A tryptophan on a β-strand lay at the centre of the binding site, with hydrophobic side chains around it and a helix bearing a second tryptophan nearby. The target was an FkbM family methyltransferase from Campylobacterales, and the binder was a 90-residue minibinder. All structures and binding outcomes described here were predicted computationally, and none was measured.

Target sequence: MSIKKCIFDFVKNTYVNIPKILPGYLSKRFCSESAESLAVVDKIFTKYGVLKYFCIGRIPLWRSQTLFTKEPEIITWLDKMSKNSVFWDIGANIGLYSMYAGIKGLKVYSFEPSALNTALLSKNIEINNLKDNVTMFPMAISDVHEFGYLNMSNTNWGGGI

Starting binder sequence: MESKNRNPPIRIDGEEPIYAPLNSDELSPEDRAILEKAARLLDQLVDIRKGRRKVSPEEQRRITREFKEAFRPLAELIKRNPLTKEELAS

Modelled complex:
């Protein structure tokens, strides 16, 4: 564990606990309103334009920061597709690759059953102005994506599958 | 140059993500029919989602169920014949 991680965790934990000194409802109000203001829009530069990812929590930010490195083969593959090709993104999560394909001009069909992930996916379609290219289906296609499975997965933003 | 309108690119997420397309020239007529059925049903769902087609809620649920049923054998086909690393890179 690096010293930088230790410092980061200390600062973050101190920050999130300061408002709890406030009495009663003021503490709750500060925390709730601050969360809305702290949301990050991560900007990723691509050869097709700037992609924006709405990030709440560590996992969505990690996903946007690893667009080109997590699965570099999908990027190479999508780069070779002709415009107006159709891309099926099964288990789209926050829409990491769906946004990339969409900004390139592909027609994208994204399937994601998790309500938390589909909220981020929908937001990402909106802030990138990709509603004409990306069609989201908030549903599971396989048994592992059924509603009962989702209730057993973690509830962190951008998690799951 | 317009190369060819092969199978649609499909990514299936997981611990080891799986990538289509399958080369249509290598698919048996049976396997091609599996892909074509799923694609036709998805096109209907897309039209409904985009508002280009109006159907009853019951019919929408039926088409959704049929797509899920059609996707199952397609997913198995893809898992048996994934796009190779060379094909992804080329």
């Amino acid at each position: 564990m690096s010293i930088k991680k230790c410092i980061f965790d200390f600062v973050k934990n101190t920050y999130v606990n300061i408002p709890k000194i406030l009495p009663g409802y003021l503490s709750k109000r500060f925390c709730s309103e601050s969360a809305e203001s702290l949301a990050v829009v991560d900007k990723i530069f691509t050869k097709y334009g700037v992609l924006k990812y709405f990030c709440i929590g560590r996992i969505p930010l990690w996903r946007s920061q690893t667009l080109f490195t997590k699965e570099p083969e999908i990027i190479t593959w999508l780069d070779k597709m002709s415009k107006n090709s159709v891309f099926w993104d099964i288990g789209a999560n926050i829409g990491l690759y769906s946004m990339y394909a969409g900004i390139k001009g592909l027609k994208v069909y994204s399937f994601e059953p998790s309500a938390l992930n589909t909220a981020l996916l929908s937001k990402n379609i909106e802030i990138n102005n990709l509603k004409d290219n990306v069609t989201m289906f908030p549903m599971a296609i396989s048994d592992v994506h059924e509603f009962g499975y989702l209730n057993m997965s973690n509830t962190n933003w951008g998690g799951g599958i | 140059m317009e190369s060819k309108n092969r199978n649609p690119p499909i990514r299936i997420d997981g611990e080891e993500p799986i990538y289509a397309p399958l080369n249509s020239d290598e698919l048996s007529p049976e396997d091609r029919a599996i892909l074509e059925k799923a694609a036709r049903l998805l096109d209907q769902l897309v039209d409904i989602r985009k508002g280009r087609r109006k159907v009853s809620p019951e019919e929408q649920r039926r088409i959704t169920r049929e797509f899920k049923e059609a996707f199952r054998p397609l997913a198995e086909l893809i898992k048996r014949n994934p796009l190779t690393k060379e094909e992804l890179a080329s």

In the starting model, the binder's first strand paired with the target strand through backbone hydrogen bonds to Trp88 and Ile90. Two binder helices covered target Trp88, Tyr109, Phe111 and Phe137, while the second strand and C-terminal region lay against target Trp77. Each variant added one mutation to the best design so far, the incumbent, and was compared with it.

With A89L, in the binder's third helix, predicted binding was essentially unchanged. Ala89 had formed a backbone hydrogen bond to target Lys80, whereas leucine lay against target Glu73 and Thr76. This exchange brought no evident benefit, and the starting design was retained.

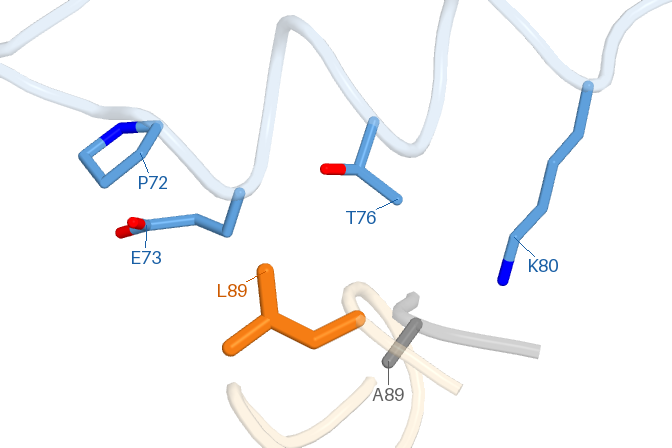
A89L, with the old side chain in gray, the new one in orange and target Pro72, Glu73, Thr76 and Lys80 in blue. Dashes in these pictures mark polar contacts in a single prediction; the description keeps to bonds found in a majority of the models.

The I78A variant, altered in the second helix, was predicted to bind worse. Neither side chain made steady contact with the target, yet the pose shifted, separating binder Pro8 from target Trp88 and binder Pro9 from target Met81 and Val86. The larger isoleucine may have supported the binder's own fold, and it was kept.

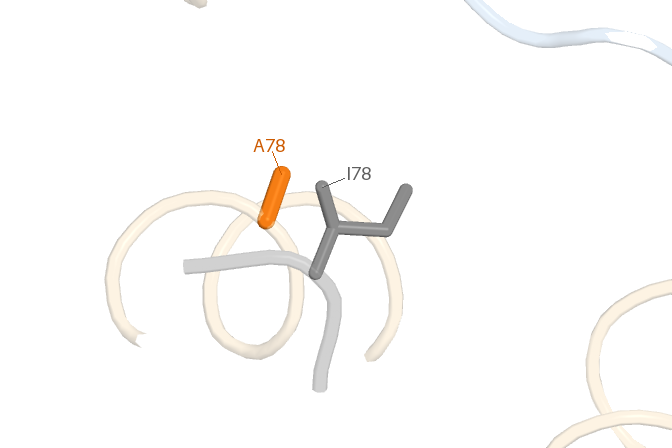
I78A, with no target residue near enough to be drawn.

Predicted affinity rose sharply with P9I, in the first strand. Pro9 had touched target Trp77, Met81, Val86 and Phe87 and formed a backbone hydrogen bond with Trp88. Isoleucine kept that bond and the Met81 and Phe87 contacts, and added a backbone hydrogen bond with target Val86. Proline lacks an amide hydrogen, so replacing it probably allowed the strand pairing to extend. Although some contacts elsewhere were lost, including that of binder Tyr19 with target Trp77, this variant became the incumbent.

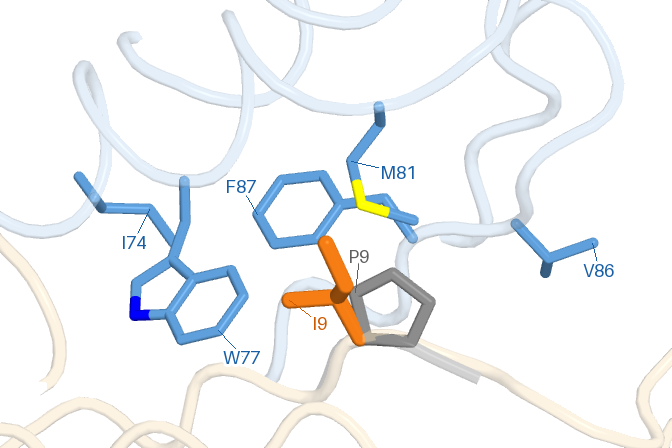
P9I beside target Ile74, Trp77, Met81, Val86 and Phe87.

L42Y, in the first helix, greatly reduced predicted binding and was discarded. Leu42 had sat among target Trp88, Tyr109, Phe111 and Phe137. The variant could not be placed reliably on the target, so its contacts were unknown. A bulkier ring with a polar hydroxyl plausibly did not fit this aromatic pocket.

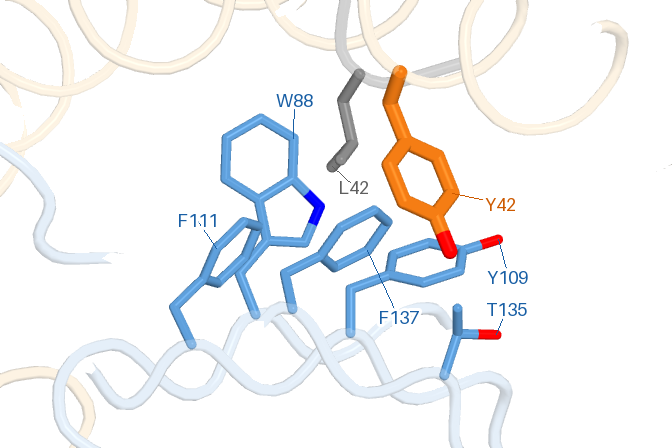
L42Y laid onto the earlier design's pose, with target Trp88, Tyr109, Phe111, Thr135 and Phe137.

The second-helix mutation R72N left predicted affinity about the same. Arginine had no steady target partner in the incumbent's model, and asparagine only grazed target Ile141 and Ser142, as might be expected at the margin of an interface. The mutation was not carried forward.

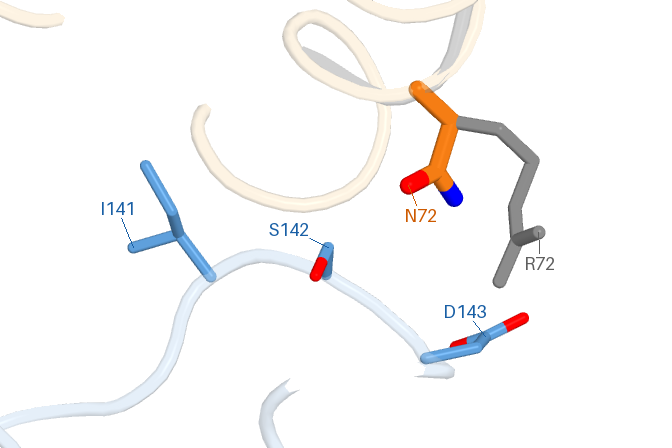
R72N near target Ile141, Ser142 and Asp143.

A39I, in the first helix, was neither superior nor inferior by the score. Isoleucine packed against target Trp88, which alanine had scarcely reached, and binder Tyr19 gained contacts with target Glu73 and Trp77. The added contacts did not translate into an advantage, so alanine stayed.

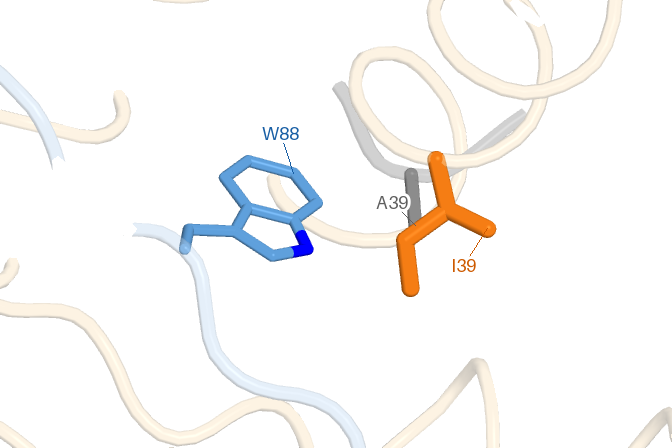
A39I next to target Trp88.

The P8I variant, changed in the first strand, was expected to be a stronger binder. Proline had contacted only target Trp88, while isoleucine reached Val86 as well. Binder Asn7 gained hydrogen bonds to target Ser85 and the Val86 backbone, and binder Ile9 reached target Ile74, though binder Asn5 left Trp88. A hydrophobic, β-branched residue suits a strand and probably helped to order this stretch. The variant, carrying both P8I and P9I, became the incumbent.

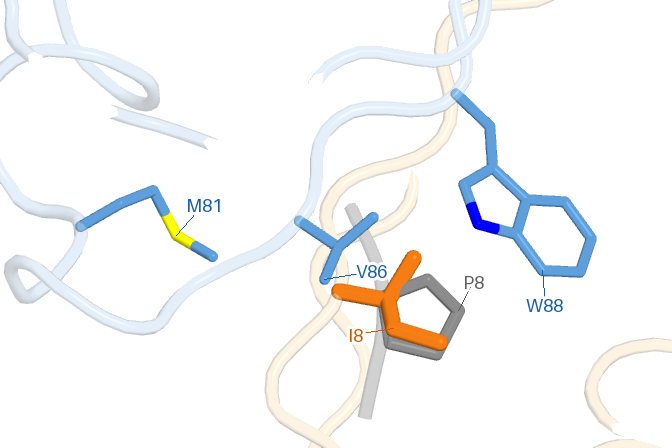
P8I with target Met81, Val86 and Trp88.

K79L, in the second helix, made no appreciable difference to predicted binding. Lysine had brushed target Val144; leucine instead rested on target Phe147, as did binder Ala75, and binder Arg72 formed a salt bridge with target Glu146. These peripheral contacts apparently added little, and the incumbent stood.

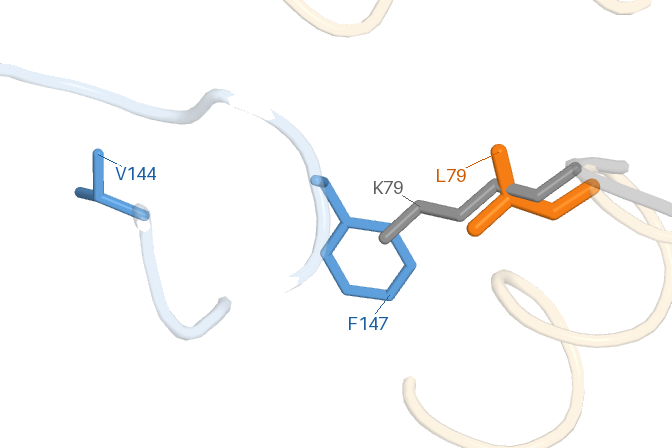
K79L near target Val144 and Phe147.

Predicted affinity held steady with I9L. Leucine reproduced the isoleucine's contacts with target Ile74, Trp77, Met81 and Phe87, added Leu78, and kept the backbone bonds to Val86 and Trp88. This suggested that an available amide and a hydrophobic side chain mattered more here than the branching pattern. Binder Ile9 was retained.

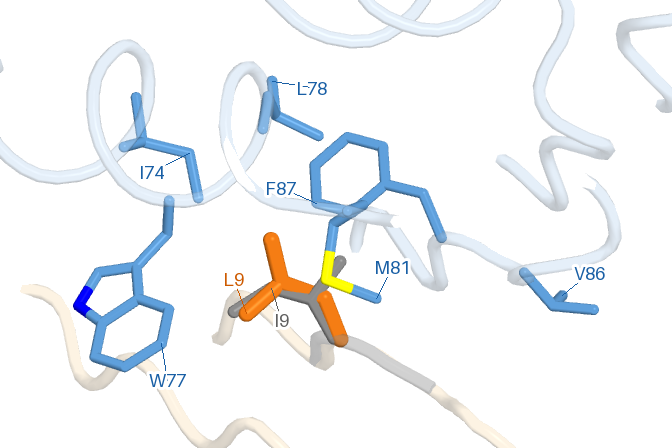
I9L among target Ile74, Trp77, Leu78, Met81, Val86 and Phe87.

N7A, in the first strand, was inferior by the score and was rejected. Asn7 had hydrogen-bonded to target Ser85 and the Val86 backbone. In the shifted pose, alanine took the former place of binder Ile9, touching target Trp77 and Met81 and pairing with Val86 and Trp88, while Ile9 moved along to target Ile90. The strand had thus slipped by two residues. A polar residue at position 7 may discourage such slippage into a hydrophobic site.

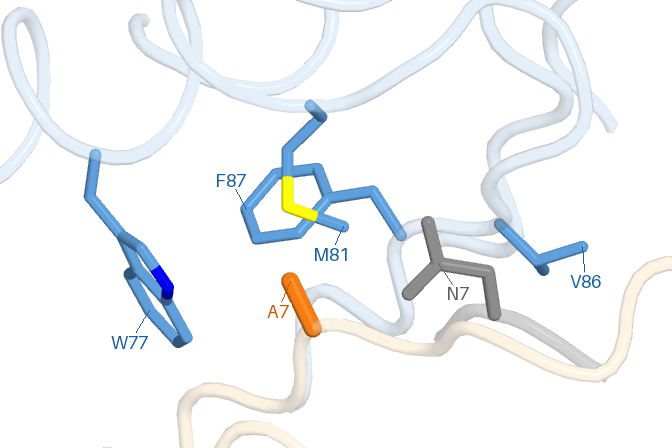
N7A, with the old binder laid onto the new pose, beside target Trp77, Met81, Val86 and Phe87.

After D13E, in the loop following the first strand, predicted binding was unchanged. Glutamate kept the backbone bond to target Ile90 and the contact with Gly91 but lost Ile161. Both acids lay near the like-charged target Glu71, so any repulsion presumably persisted. The mutation was dropped.

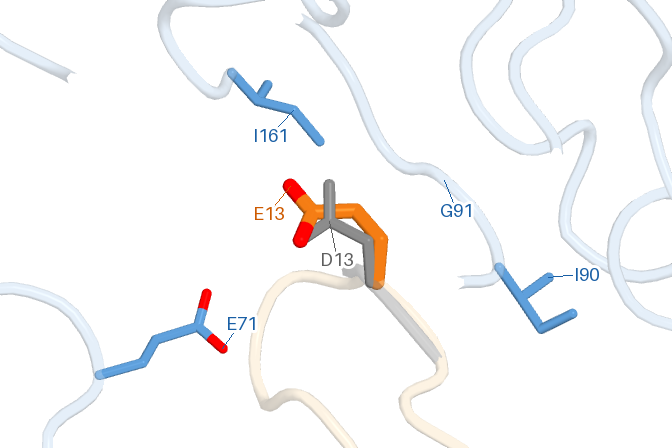
D13E with target Glu71, Ile90, Gly91 and Ile161.

The L88F variant, altered in the binder's third helix, was predicted to bind about as well as the incumbent. Phenylalanine kept the leucine's contacts with target Glu73 and Trp77 and added Thr76, while binder Ser90 lost its hydrogen bond to target Lys80. The surface appeared to accept a ring without rewarding it, and leucine remained.

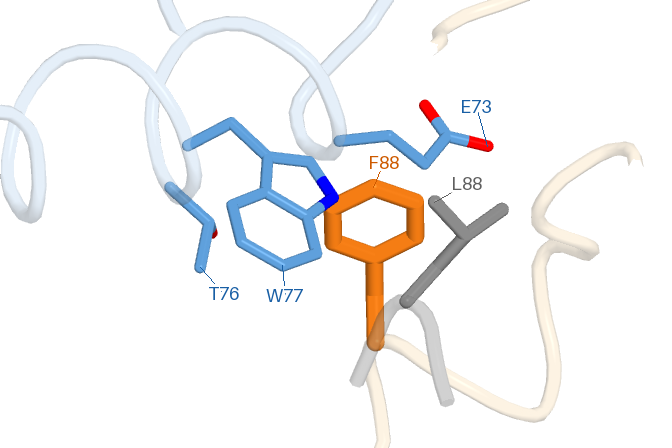
L88F against target Glu73, Thr76 and Trp77.

L83F, in the loop before the third helix, had little effect on predicted affinity and was not adopted. Either side chain lay on target Trp77. Elsewhere, binder Leu88 gained target Thr76, while several contacts lapsed, including the hydrogen bond from binder Asn7 to target Ser85.

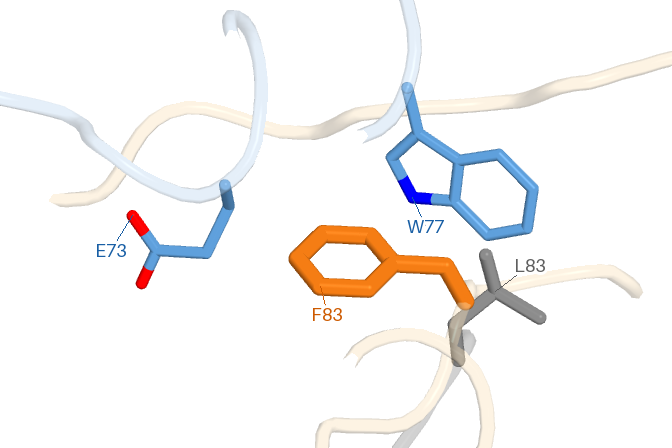
L83F beside target Glu73 and Trp77.

With Y19R, in the second strand, predicted affinity fell steeply. Tyr19 had hydrogen-bonded to target Glu71 and packed against Glu71, Glu73 and Ile74. Arginine found no steady partner despite those nearby acids, and binder Ile8 and Ile9 lost contact with target Val86 and Ile74, respectively. The ring probably supplied packing that a flexible, charged chain could not replace, and tyrosine was kept.

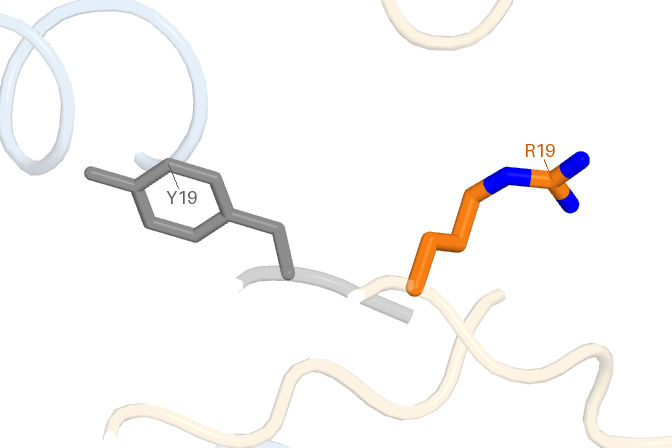
Y19R, with the old binder laid onto the new pose and no target residue close enough to be drawn.

The first-strand mutation R11L reduced predicted binding. Leucine preserved the backbone pairing with target Trp88 and Ile90 and the packing on Ile74 and Phe87. It gave up the arginine's salt bridges to target Glu71 and Asp89, its hydrogen bond to the Gly91 backbone and its contact with Tyr97. Leaving those acids without their positive partner was the likely cost, and the incumbent stood.

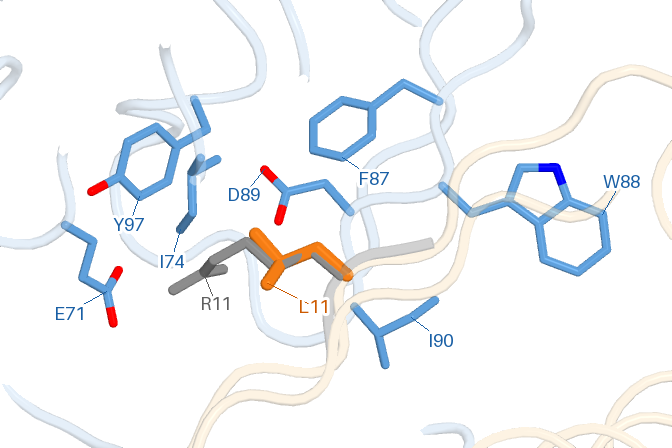
R11L among target Glu71, Ile74, Phe87, Trp88, Asp89, Ile90 and Tyr97.

The I8K variant was expected to be a much weaker binder and was set aside. Ile8 had covered target Val86 and Trp88. In the altered pose, lysine occupied the former site of binder Ile9, against target Trp77 and Met81, with backbone bonds to Val86 and Trp88. A charge was probably unwelcome on the original hydrophobic patch, favoring a strand displaced by one residue.

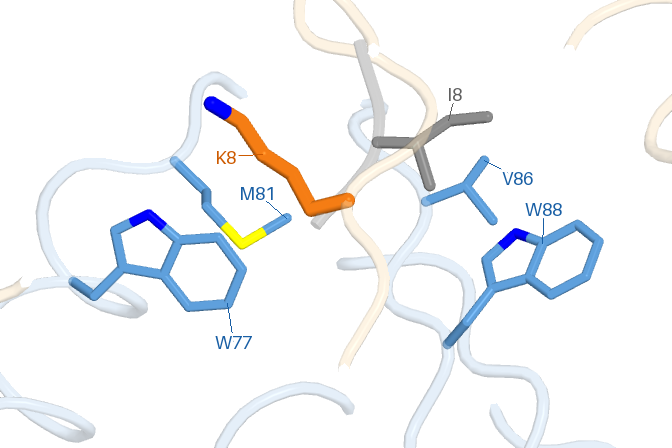
I8K with target Trp77, Met81, Val86 and Trp88.

N7D was level with the incumbent by the score and was not taken up. Aspartate kept the backbone bond to target Val86 and touched Met81, but lacked the asparagine's hydrogen bond to Ser85. That bond therefore seemed dispensable, and the contrast with alanine supported a role for polarity in holding the strand in register.

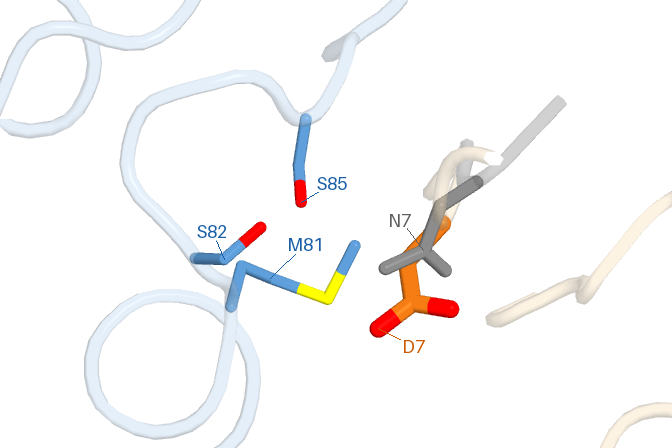
N7D near target Met81, Ser82 and Ser85.

L74Y, in the binder's second helix, was predicted to bind far worse and was rejected. Leucine had packed against target Trp88, whereas tyrosine made no lasting contact with the target. Binder Ala39 also lost Trp88, and binder Ile8 lost target Val86. The larger, more polar ring may have disturbed how the helices closed around the tryptophan.

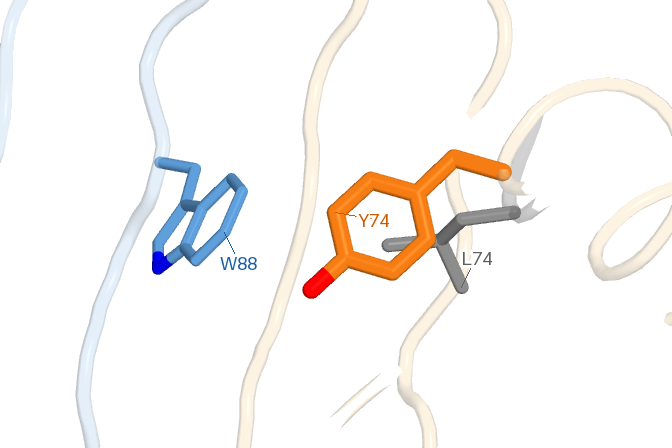
L74Y next to target Trp88.

The best design overall carried P8I and P9I. It was predicted to bind far better than the starting design, and its interface was modelled with confidence.

Final binder sequence: MESKNRNIIIRIDGEEPIYAPLNSDELSPEDRAILEKAARLLDQLVDIRKGRRKVSPEEQRRITREFKEAFRPLAELIKRNPLTKEELAS

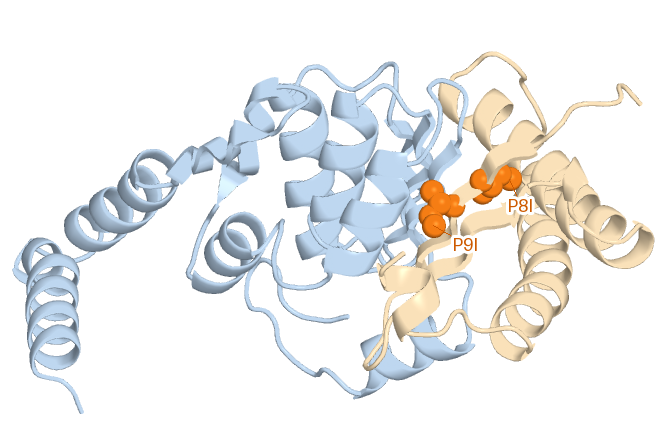
The final complex, with the target in pale blue, the binder in pale orange and the side chains changed by P8I and P9I as orange spheres.

Taken together, the predictions favored a binder strand paired in register along target Val86, Trp88 and Ile90. Binder positions 8 and 9 did best with hydrophobic residues in place of proline: isoleucine at 8, and isoleucine or leucine at 9. Position 7 suited a small polar residue, either asparagine or aspartate. Arginine was preferred at binder position 11, where it bridged target Glu71 and Asp89, and tyrosine at 19, where it combined packing with a hydrogen bond. Around target Trp88, the models favored leucine at binder positions 42 and 74, alongside the binder's Phe67 and Phe71, which were not varied.

The predictions disfavored tyrosine at binder positions 42 and 74, lysine at 8, arginine at 19, leucine at 11 and alanine at 7. They also argued against trimming binder Ile78, even though it made no steady target contact. Larger hydrophobic side chains at the rim, at binder positions 83, 88 and 89, were tolerated but did not raise predicted affinity.